A minibinder against an actinomycete serine/threonine-protein kinase

The surface covered here is a mostly helical face of a bacterial kinase, an enzyme that transfers phosphate to serine and threonine side chains. Small nonpolar side chains line much of it, with a histidine, a glutamate and several arginines around them. Loops beside the helices complete the site. The binder is an 83-residue minibinder that meets this face mainly with two helices.

Target, a serine/threonine-protein kinase from Actinomycetes (possibly one domain of it): MTGTALDPGDPRVIGPYRILARLGTGGMGDVFLGRSPGGRRVAIKAVHAHLAADPEFIARFGQEVTAARAVGGFCTAAVVDADTGAARPWMATEYIPAPTLKSVVAQHGPLPEAAVAVLAAGIAEALGAIHAAGVVHRDLTPANVLVSEAGPRVIDSASPVRWRTLAR

Starting binder: RFEDEFDDPLSGGSFEELLEEVESAFELLFELMSGLSPETARSILQSFLDRLARKLFQDLTGEDDDDFDEFIEKLKDLLDKYQ

In silico complex, binder last:
Amino acid sequence: MTGTALDPGDPRVIGPYRILARLGTGGMGDVFLGRSPGGRRVAIKAVHAHLAADPEFIARFGQEVTAARAVGGFCTAAVVDADTGAARPWMATEYIPAPTLKSVVAQHGPLPEAAVAVLAAGIAEALGAIHAAGVVHRDLTPANVLVSEAGPRVIDSASPVRWRTLAR
Amino acid sequence: RFEDEFDDPLSGGSFEELLEEVESAFELLFELMSGLSPETARSILQSFLDRLARKLFQDLTGEDDDDFDEFIEKLKDLLDKYQ
Repeated sequence: MTGTALDPGDPRVIGPYRILARLGTGGMGDVFLGRSPGGRRVAIKAVHAHLAADPEFIARFGQEVTAARAVGGFCTAAVVDADTGAARPWMATEYIPAPTLKSVVAQHGPLPEAAVAVLAAGIAEALGAIHAAGVVHRDLTPANVLVSEAGPRVIDSASPVRWRTLAR
Repeated sequence: RFEDEFDDPLSGGSFEELLEEVESAFELLFELMSGLSPETARSILQSFLDRLARKLFQDLTGEDDDDFDEFIEKLKDLLDKYQ
């Protein structure tokens, strides 16, 4: 089963998306697995209602969404929808059905040399794309790297992450 | 320099956060390389650093910048830590 069962207080709908499972939680909000009306799966980061009243947090979340859109999708999860002006702001990204690097290493132990070399190159590409958009990921851990057939993806996982636009 | 965080494309705050992110990436990669020879591990880390540093310099300004030189020096120090 992907993710965990919803808690009683979790939303059943966010924007146009039906919520299927909880993918993670943090102090700033939660990440859910959702489904669009057309059947597409998405990962949705939703801000806790009590944080949604803080104008500084809302501005920071808006900047985070803008930064995520600027980075693109090849090395990260592409933003497909967002509503930063909602009473409870949210951002939806493509759902990537791939294991985390953390779980791969935990299950299989050390990776062969060729796999490590490919991962290192892919992570450099991902960080390069993020940094080129003026953003610092700030939560690069094995839990935030997905190991997919198309190469590693650096994602904004269940934990709240702060993106910072580099000053110009 | 006045305020490192404000007067520079890689302001002190942004620069320090980039360095911390590179350190996190090194720690992640180092764990993956525990079963590799030291020579292979260093080669992978060196290639990672070269790719990352070149991209940052090209994308930020392309200008000569004391903070870029400092960033490169810090990357070299990080690589030496993982001998």

At the start, the binder's helix 1 lays L18, L28, L29 and L32 against the target, touching H131, V136, L101, P142, A120 and V116 among others. Its E17 forms salt bridges with the target's R138 and R164, and its E21 hydrogen-bonds to H131 and to the backbone of H137 and R138. From helix 2, I44, F48 and L52 cover V116, A117, I123, A124 and L127. Structures and binding changes alike come from a prediction model, not from laboratory measurement. Each round edits the reference, the best design so far, and an edit is kept only if predicted binding improves.

The first round is I44V, on the binder's helix 2, and it is predicted to bind much more weakly. In the reference, I44 packs against the target's V116 and A117. With valine the model finds no placement it trusts, so the new contacts can't be read. Valine is one carbon shorter, which probably leaves this nonpolar spot less well filled. The reference stays as it was.

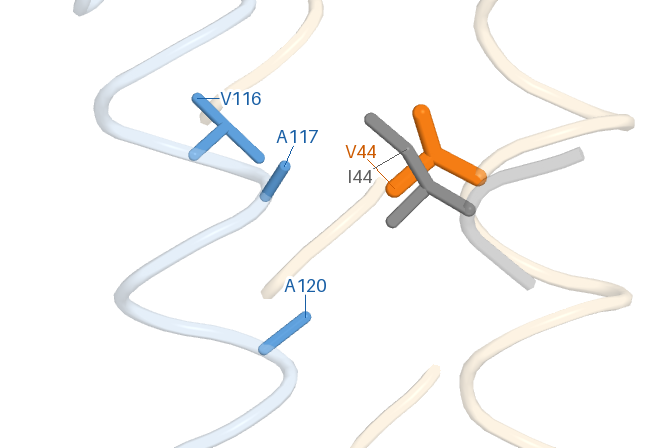
Close-up of I44V, with the old side chain in gray, the new one in orange and the target's V116, A117 and A120 in blue. Only one of the repeated predictions is pictured each time, with dashes for its possible hydrogen bonds; a bond that most other predictions lack is treated as absent in the text.

The next round combines E17Q+L36N+I44L, and predicted affinity is lower. E17 had paired with the target's R138 and R164, L36 had rested on E113 and V116, and I44 on V116 and A117. No reliable pose comes back for the variant. Glutamine has no charge to offer the two arginines, a likely cost, but three edits moved together and none can be singled out. The reference is unchanged.

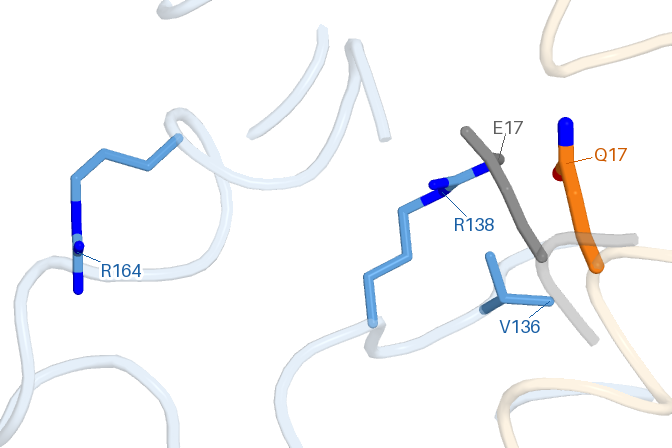
Close-up of E17Q, with the target's V136, R138 and R164.

E31R+L32R changes two neighbors on helix 1, and the pair is predicted to impair binding severely. E31 only grazed the target's P142, while L32 sat against L101 and V116. The variant's pose is too uncertain to interpret. A charged arginine is a poor match for the nonpolar contacts L32 had, which may be much of the trouble, though the edits weren't separated. The design isn't carried on.

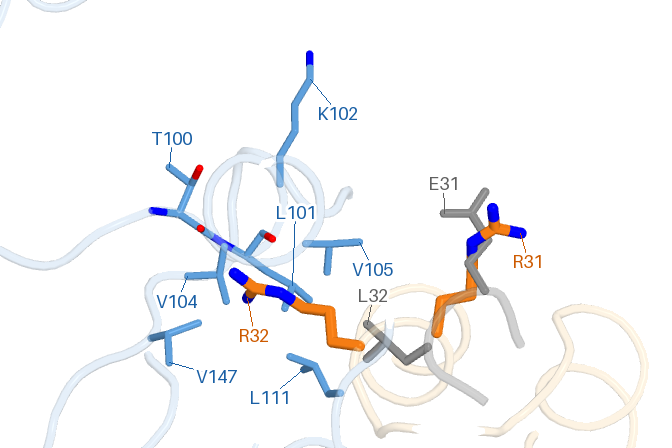
Close-up of L32R and E31R, the variant laid onto the earlier design's pose, with the target's T100, L101, K102, V104, V105, L111 and V147.

In the following round, S14I+L18H, the binder is predicted to bind more weakly. S14, in the loop before helix 1, touched the target's L166, and L18 packed against H131, V136 and L166. Again the model settles on no dependable arrangement. Histidine is more polar than leucine and may suit V136 and L166 less well, but S14I came with it. The reference holds.

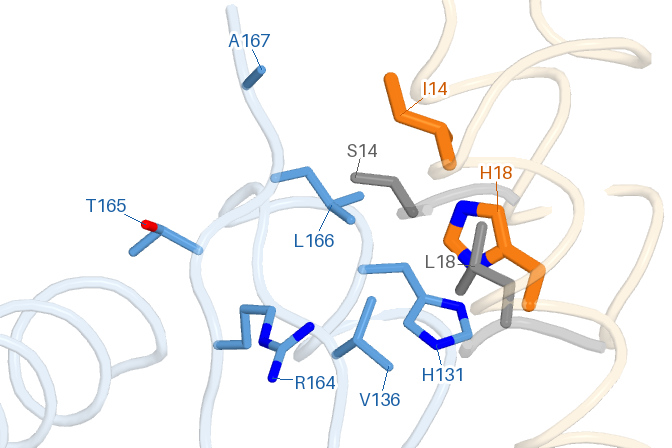
Close-up of L18H and S14I, with the target's H131, V136, R164, T165, L166 and A167.

K55N, a lone edit on helix 2, is predicted to improve binding, and it enters the reference. K55 had packed on the target's G128; the shorter N55 just grazes it. The whole binder shifts: S14 and L18 now rest on W163, while L52 gives up L127 and D59 gives up A132. The gain plausibly comes from the new contacts with the large aromatic W163 rather than from anything N55 itself touches.

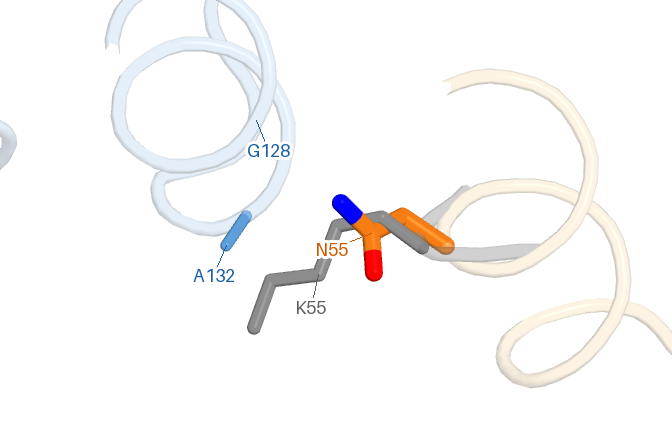
Close-up of K55N, with the target's G128 and A132.

With L10D, in the binder's first loop, predicted affinity is essentially unchanged. L10 made only passing contact with W163, and D10 makes no steady contact at all. Little was there to lose, which probably explains the flat result. The reference keeps its leucine.

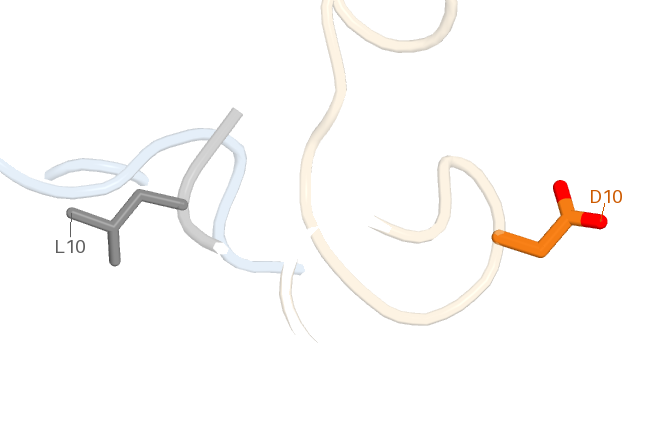
Close-up of L10D, the old binder laid onto the new pose, with no target residue close enough to be drawn.

L36R, in the loop between the two helices, also leaves predicted binding about where it was. In the current reference L36 packs on the target's E113. R36 instead hydrogen-bonds through its side chain to the backbone of L111, and as the pose shifts, I44 gains V116 and R51 gains A121. The new polar contact may simply offset the lost packing. L36 remains in the reference.

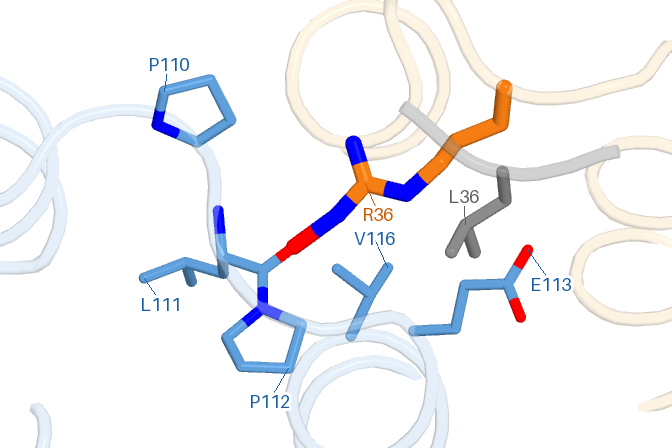
Close-up of L36R, with the target's P110, L111, P112, E113 and V116.

S14N+S43R is predicted to bind more tightly, and both edits are kept. N14 stays against W163, as S14 did, and the neighboring F15 now packs there too. On helix 2, S43 had touched nothing steadily, whereas R43 forms a salt bridge with the target's E113. Opposite charges meeting is a sensible reason for a gain, but the round doesn't show how much each edit contributes.

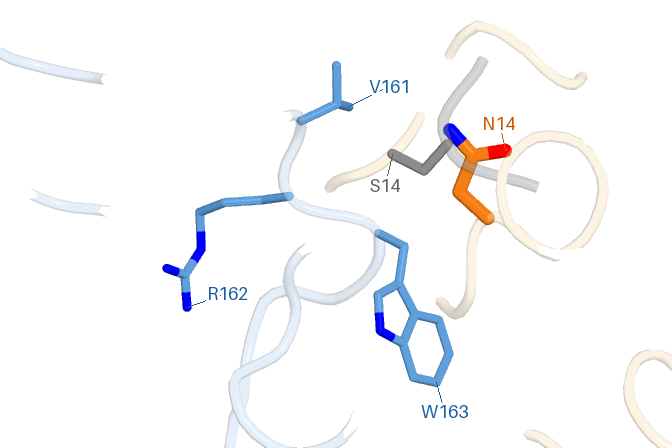
Close-up of S14N, with the target's V161, R162 and W163.

P9K+T40Q comes next, and it is predicted to impair binding. Neither P9 nor K9 contacts the target. T40 packed on E113, and Q40 does so while adding a hydrogen bond to it. Elsewhere N14 leaves W163 for L166 and the backbone of A167, F15 also leaves W163, E17 leaves V136, and S24 gains a hydrogen bond to the backbone of L140. Losing the W163 packing may outweigh the added polar contacts. Both edits are dropped.

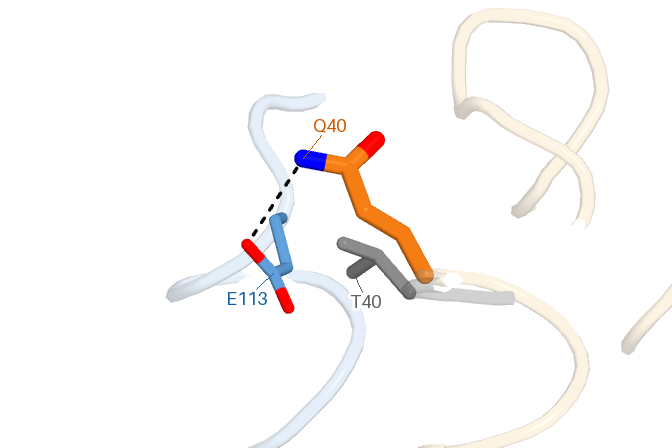
Close-up of T40Q, with the target's E113.

For L28T+G35N, predicted affinity is lower. L28, on helix 1, packed against the target's L101, L140, T141 and P142; T28 keeps only P142. N35 gains contact with P110, but E17 loses V136 and L36 loses V116. Threonine is smaller and more polar than leucine, so it likely covers this patch less well, though G35N may share the blame. The reference is retained.

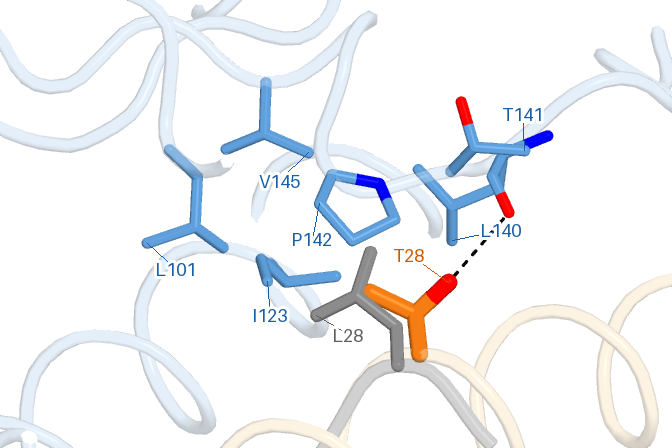
Close-up of L28T, with the target's L101, I123, L140, T141, P142 and V145.

L18R+F48W+R51K is predicted to bind far more weakly. R18 still reaches H131, now with a hydrogen bond to its backbone, and touches L166, but V136 and W163 are lost. W48 trades I123 and A124 for A120, and K51 trades A124 for A121. The pose shifts, and N14, F15 and L56 all come away from W163. A charged residue in place of L18 may help explain this, but the three edits can't be told apart. None is kept.

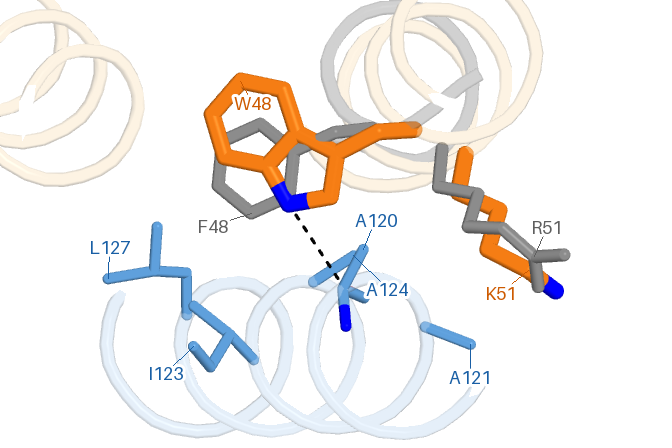
Close-up of F48W and R51K, with the target's A120, A121, I123, A124 and L127.

E17W+L18Y puts two aromatic residues side by side on helix 1, and the result is predicted to bind more weakly. E17 packed on V136 and paired with R138; W17 packs on R138 and V161 instead. Y18 keeps H131 but loses V136 and W163, and F15 and L56 also lose W163. The bulkier side chains may not fit without disturbing their neighbors. The reference doesn't change.

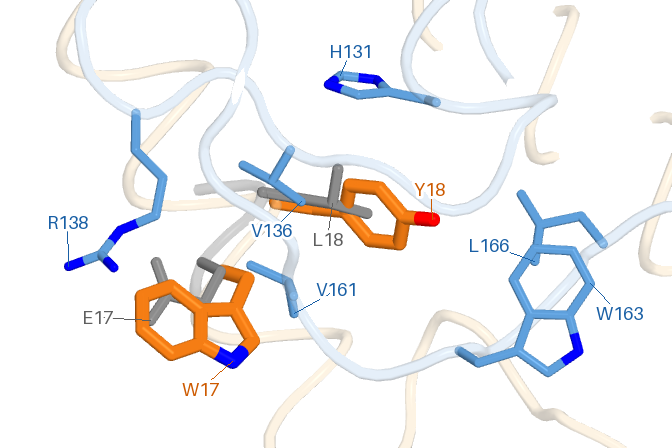
Close-up of E17W and L18Y, with the target's H131, V136, R138, V161, W163 and L166.

P9K+E17L+T40Q is predicted to improve binding, and all three edits join the reference. L17 gives up the salt bridge with R138 but packs on both V136 and W163. Q40 again packs on and hydrogen-bonds to E113, and K9 still touches nothing. L18 loses V136 and M33 loses V116. Since P9K+T40Q alone was predicted to do worse from the same reference, E17L is what turns the result around in that company, probably because leucine suits a valine and a tryptophan better than a charged glutamate does.

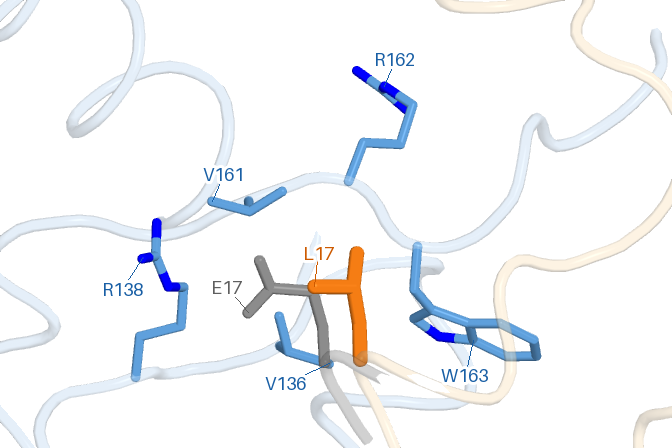
Close-up of E17L, with the target's V136, R138, V161, R162 and W163.

N14V+E21D brings a large predicted loss of affinity. In the reference N14 packs on W163 and shares a backbone-to-backbone hydrogen bond with it; V14 packs on L166 instead. F15, L17 and L18 all leave W163 as well. D21 keeps every contact E21 had, E20 gains a salt bridge with R138, and L52 gains L127. The collapse of the W163 cluster is the likelier cause, though the edits were made together. The reference stands.

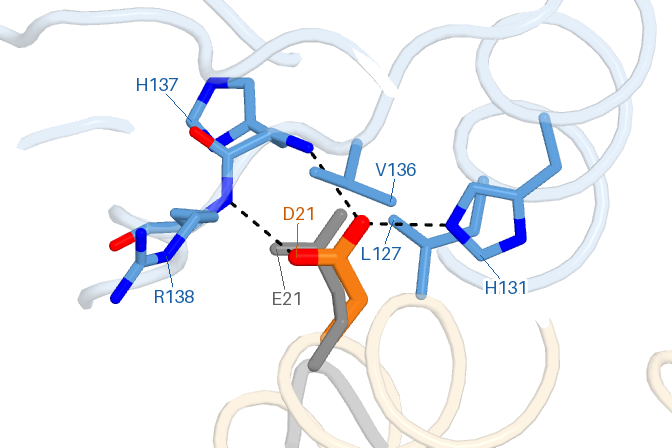
Close-up of E21D in the N14V+E21D variant, with the target's L127, H131, V136, H137 and R138.

D8I+E21D+L52E is also predicted to bind more weakly. Residue 8 has no steady contact before or after, and D21 again holds all of E21's contacts. L52 lightly touched A124, L127 and G128, while E52 hydrogen-bonds to H131. E20 gains a salt bridge with R138 and M33 gains V116. Placing a charge near A124 and L127 may cost more than these gains return, but that is uncertain. The edits are set aside.

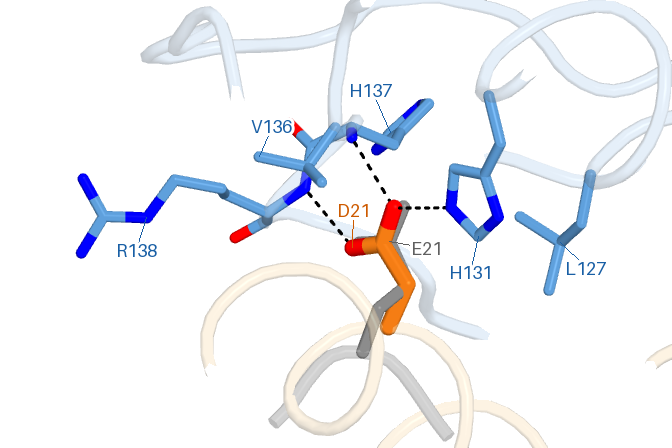
Close-up of E21D in the D8I+E21D+L52E variant, with the target's L127, H131, V136, H137 and R138.

For L10I+L56F, predicted affinity is lower. I10 brushes T165 just as L10 did, and F56 packs on W163 just as L56 did. The contacts don't explain the drop, and neither edit is carried forward.

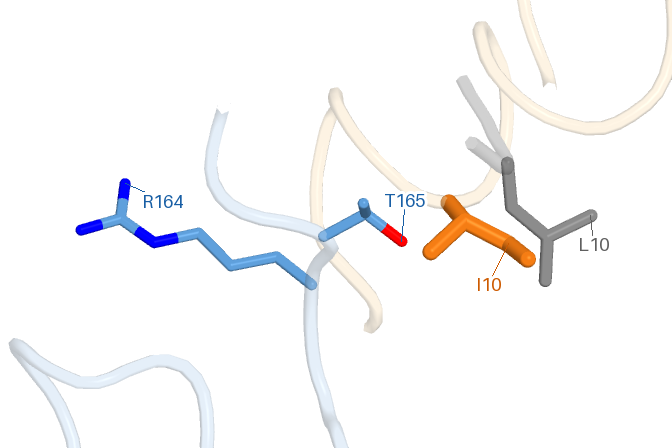
Close-up of L10I, with the target's R164 and T165.

The best design is therefore the one reached with P9K+E17L+T40Q, which also carries K55N and S14N+S43R. It is predicted to bind far more tightly than the starting binder, with a confidently modelled interface.

Final binder: RFEDEFDDKLSGGNFELLLEEVESAFELLFELMSGLSPEQARRILQSFLDRLARNLFQDLTGEDDDDFDEFIEKLKDLLDKYQ

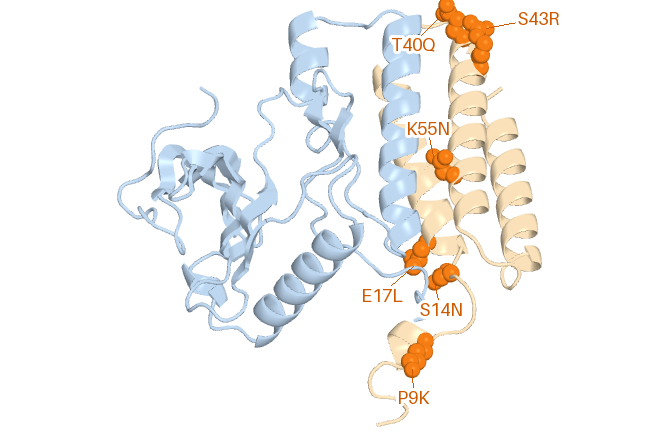
The whole final complex, with the target in pale blue, the binder in pale orange and the side chains that differ from the start as orange spheres.

The predictions favor a binder that gathers around the target's W163. N14, F15, L17, L18 and L56 all pack there in the final design. Position 17 has the clearest support for leucine, while histidine, arginine and tyrosine at 18 appear only in combinations that lose. Position 14 does well as asparagine; isoleucine and valine there occur only in losing pairs.

Along the nonpolar helical face, keep leucine at 28 and 32 and isoleucine at 44, where even valine alone is costly. F48 and R51 are best left alone, though they were only tested together. Near E113, R43 offers a matching positive charge and Q40 a hydrogen bond, but Q40's own value is unsettled. E21 serves H131 and the backbone of H137 and R138; aspartate keeps those contacts yet appears only in losing sets. At 55, asparagine is favored over lysine, while position 10 tolerates aspartate and 36 tolerates arginine.

What to avoid, on these predictions, is charge or lost bulk where leucine or isoleucine meets the nonpolar face, and any edit that pulls the start of helix 1 away from W163. A new polar contact elsewhere doesn't reliably repay that loss.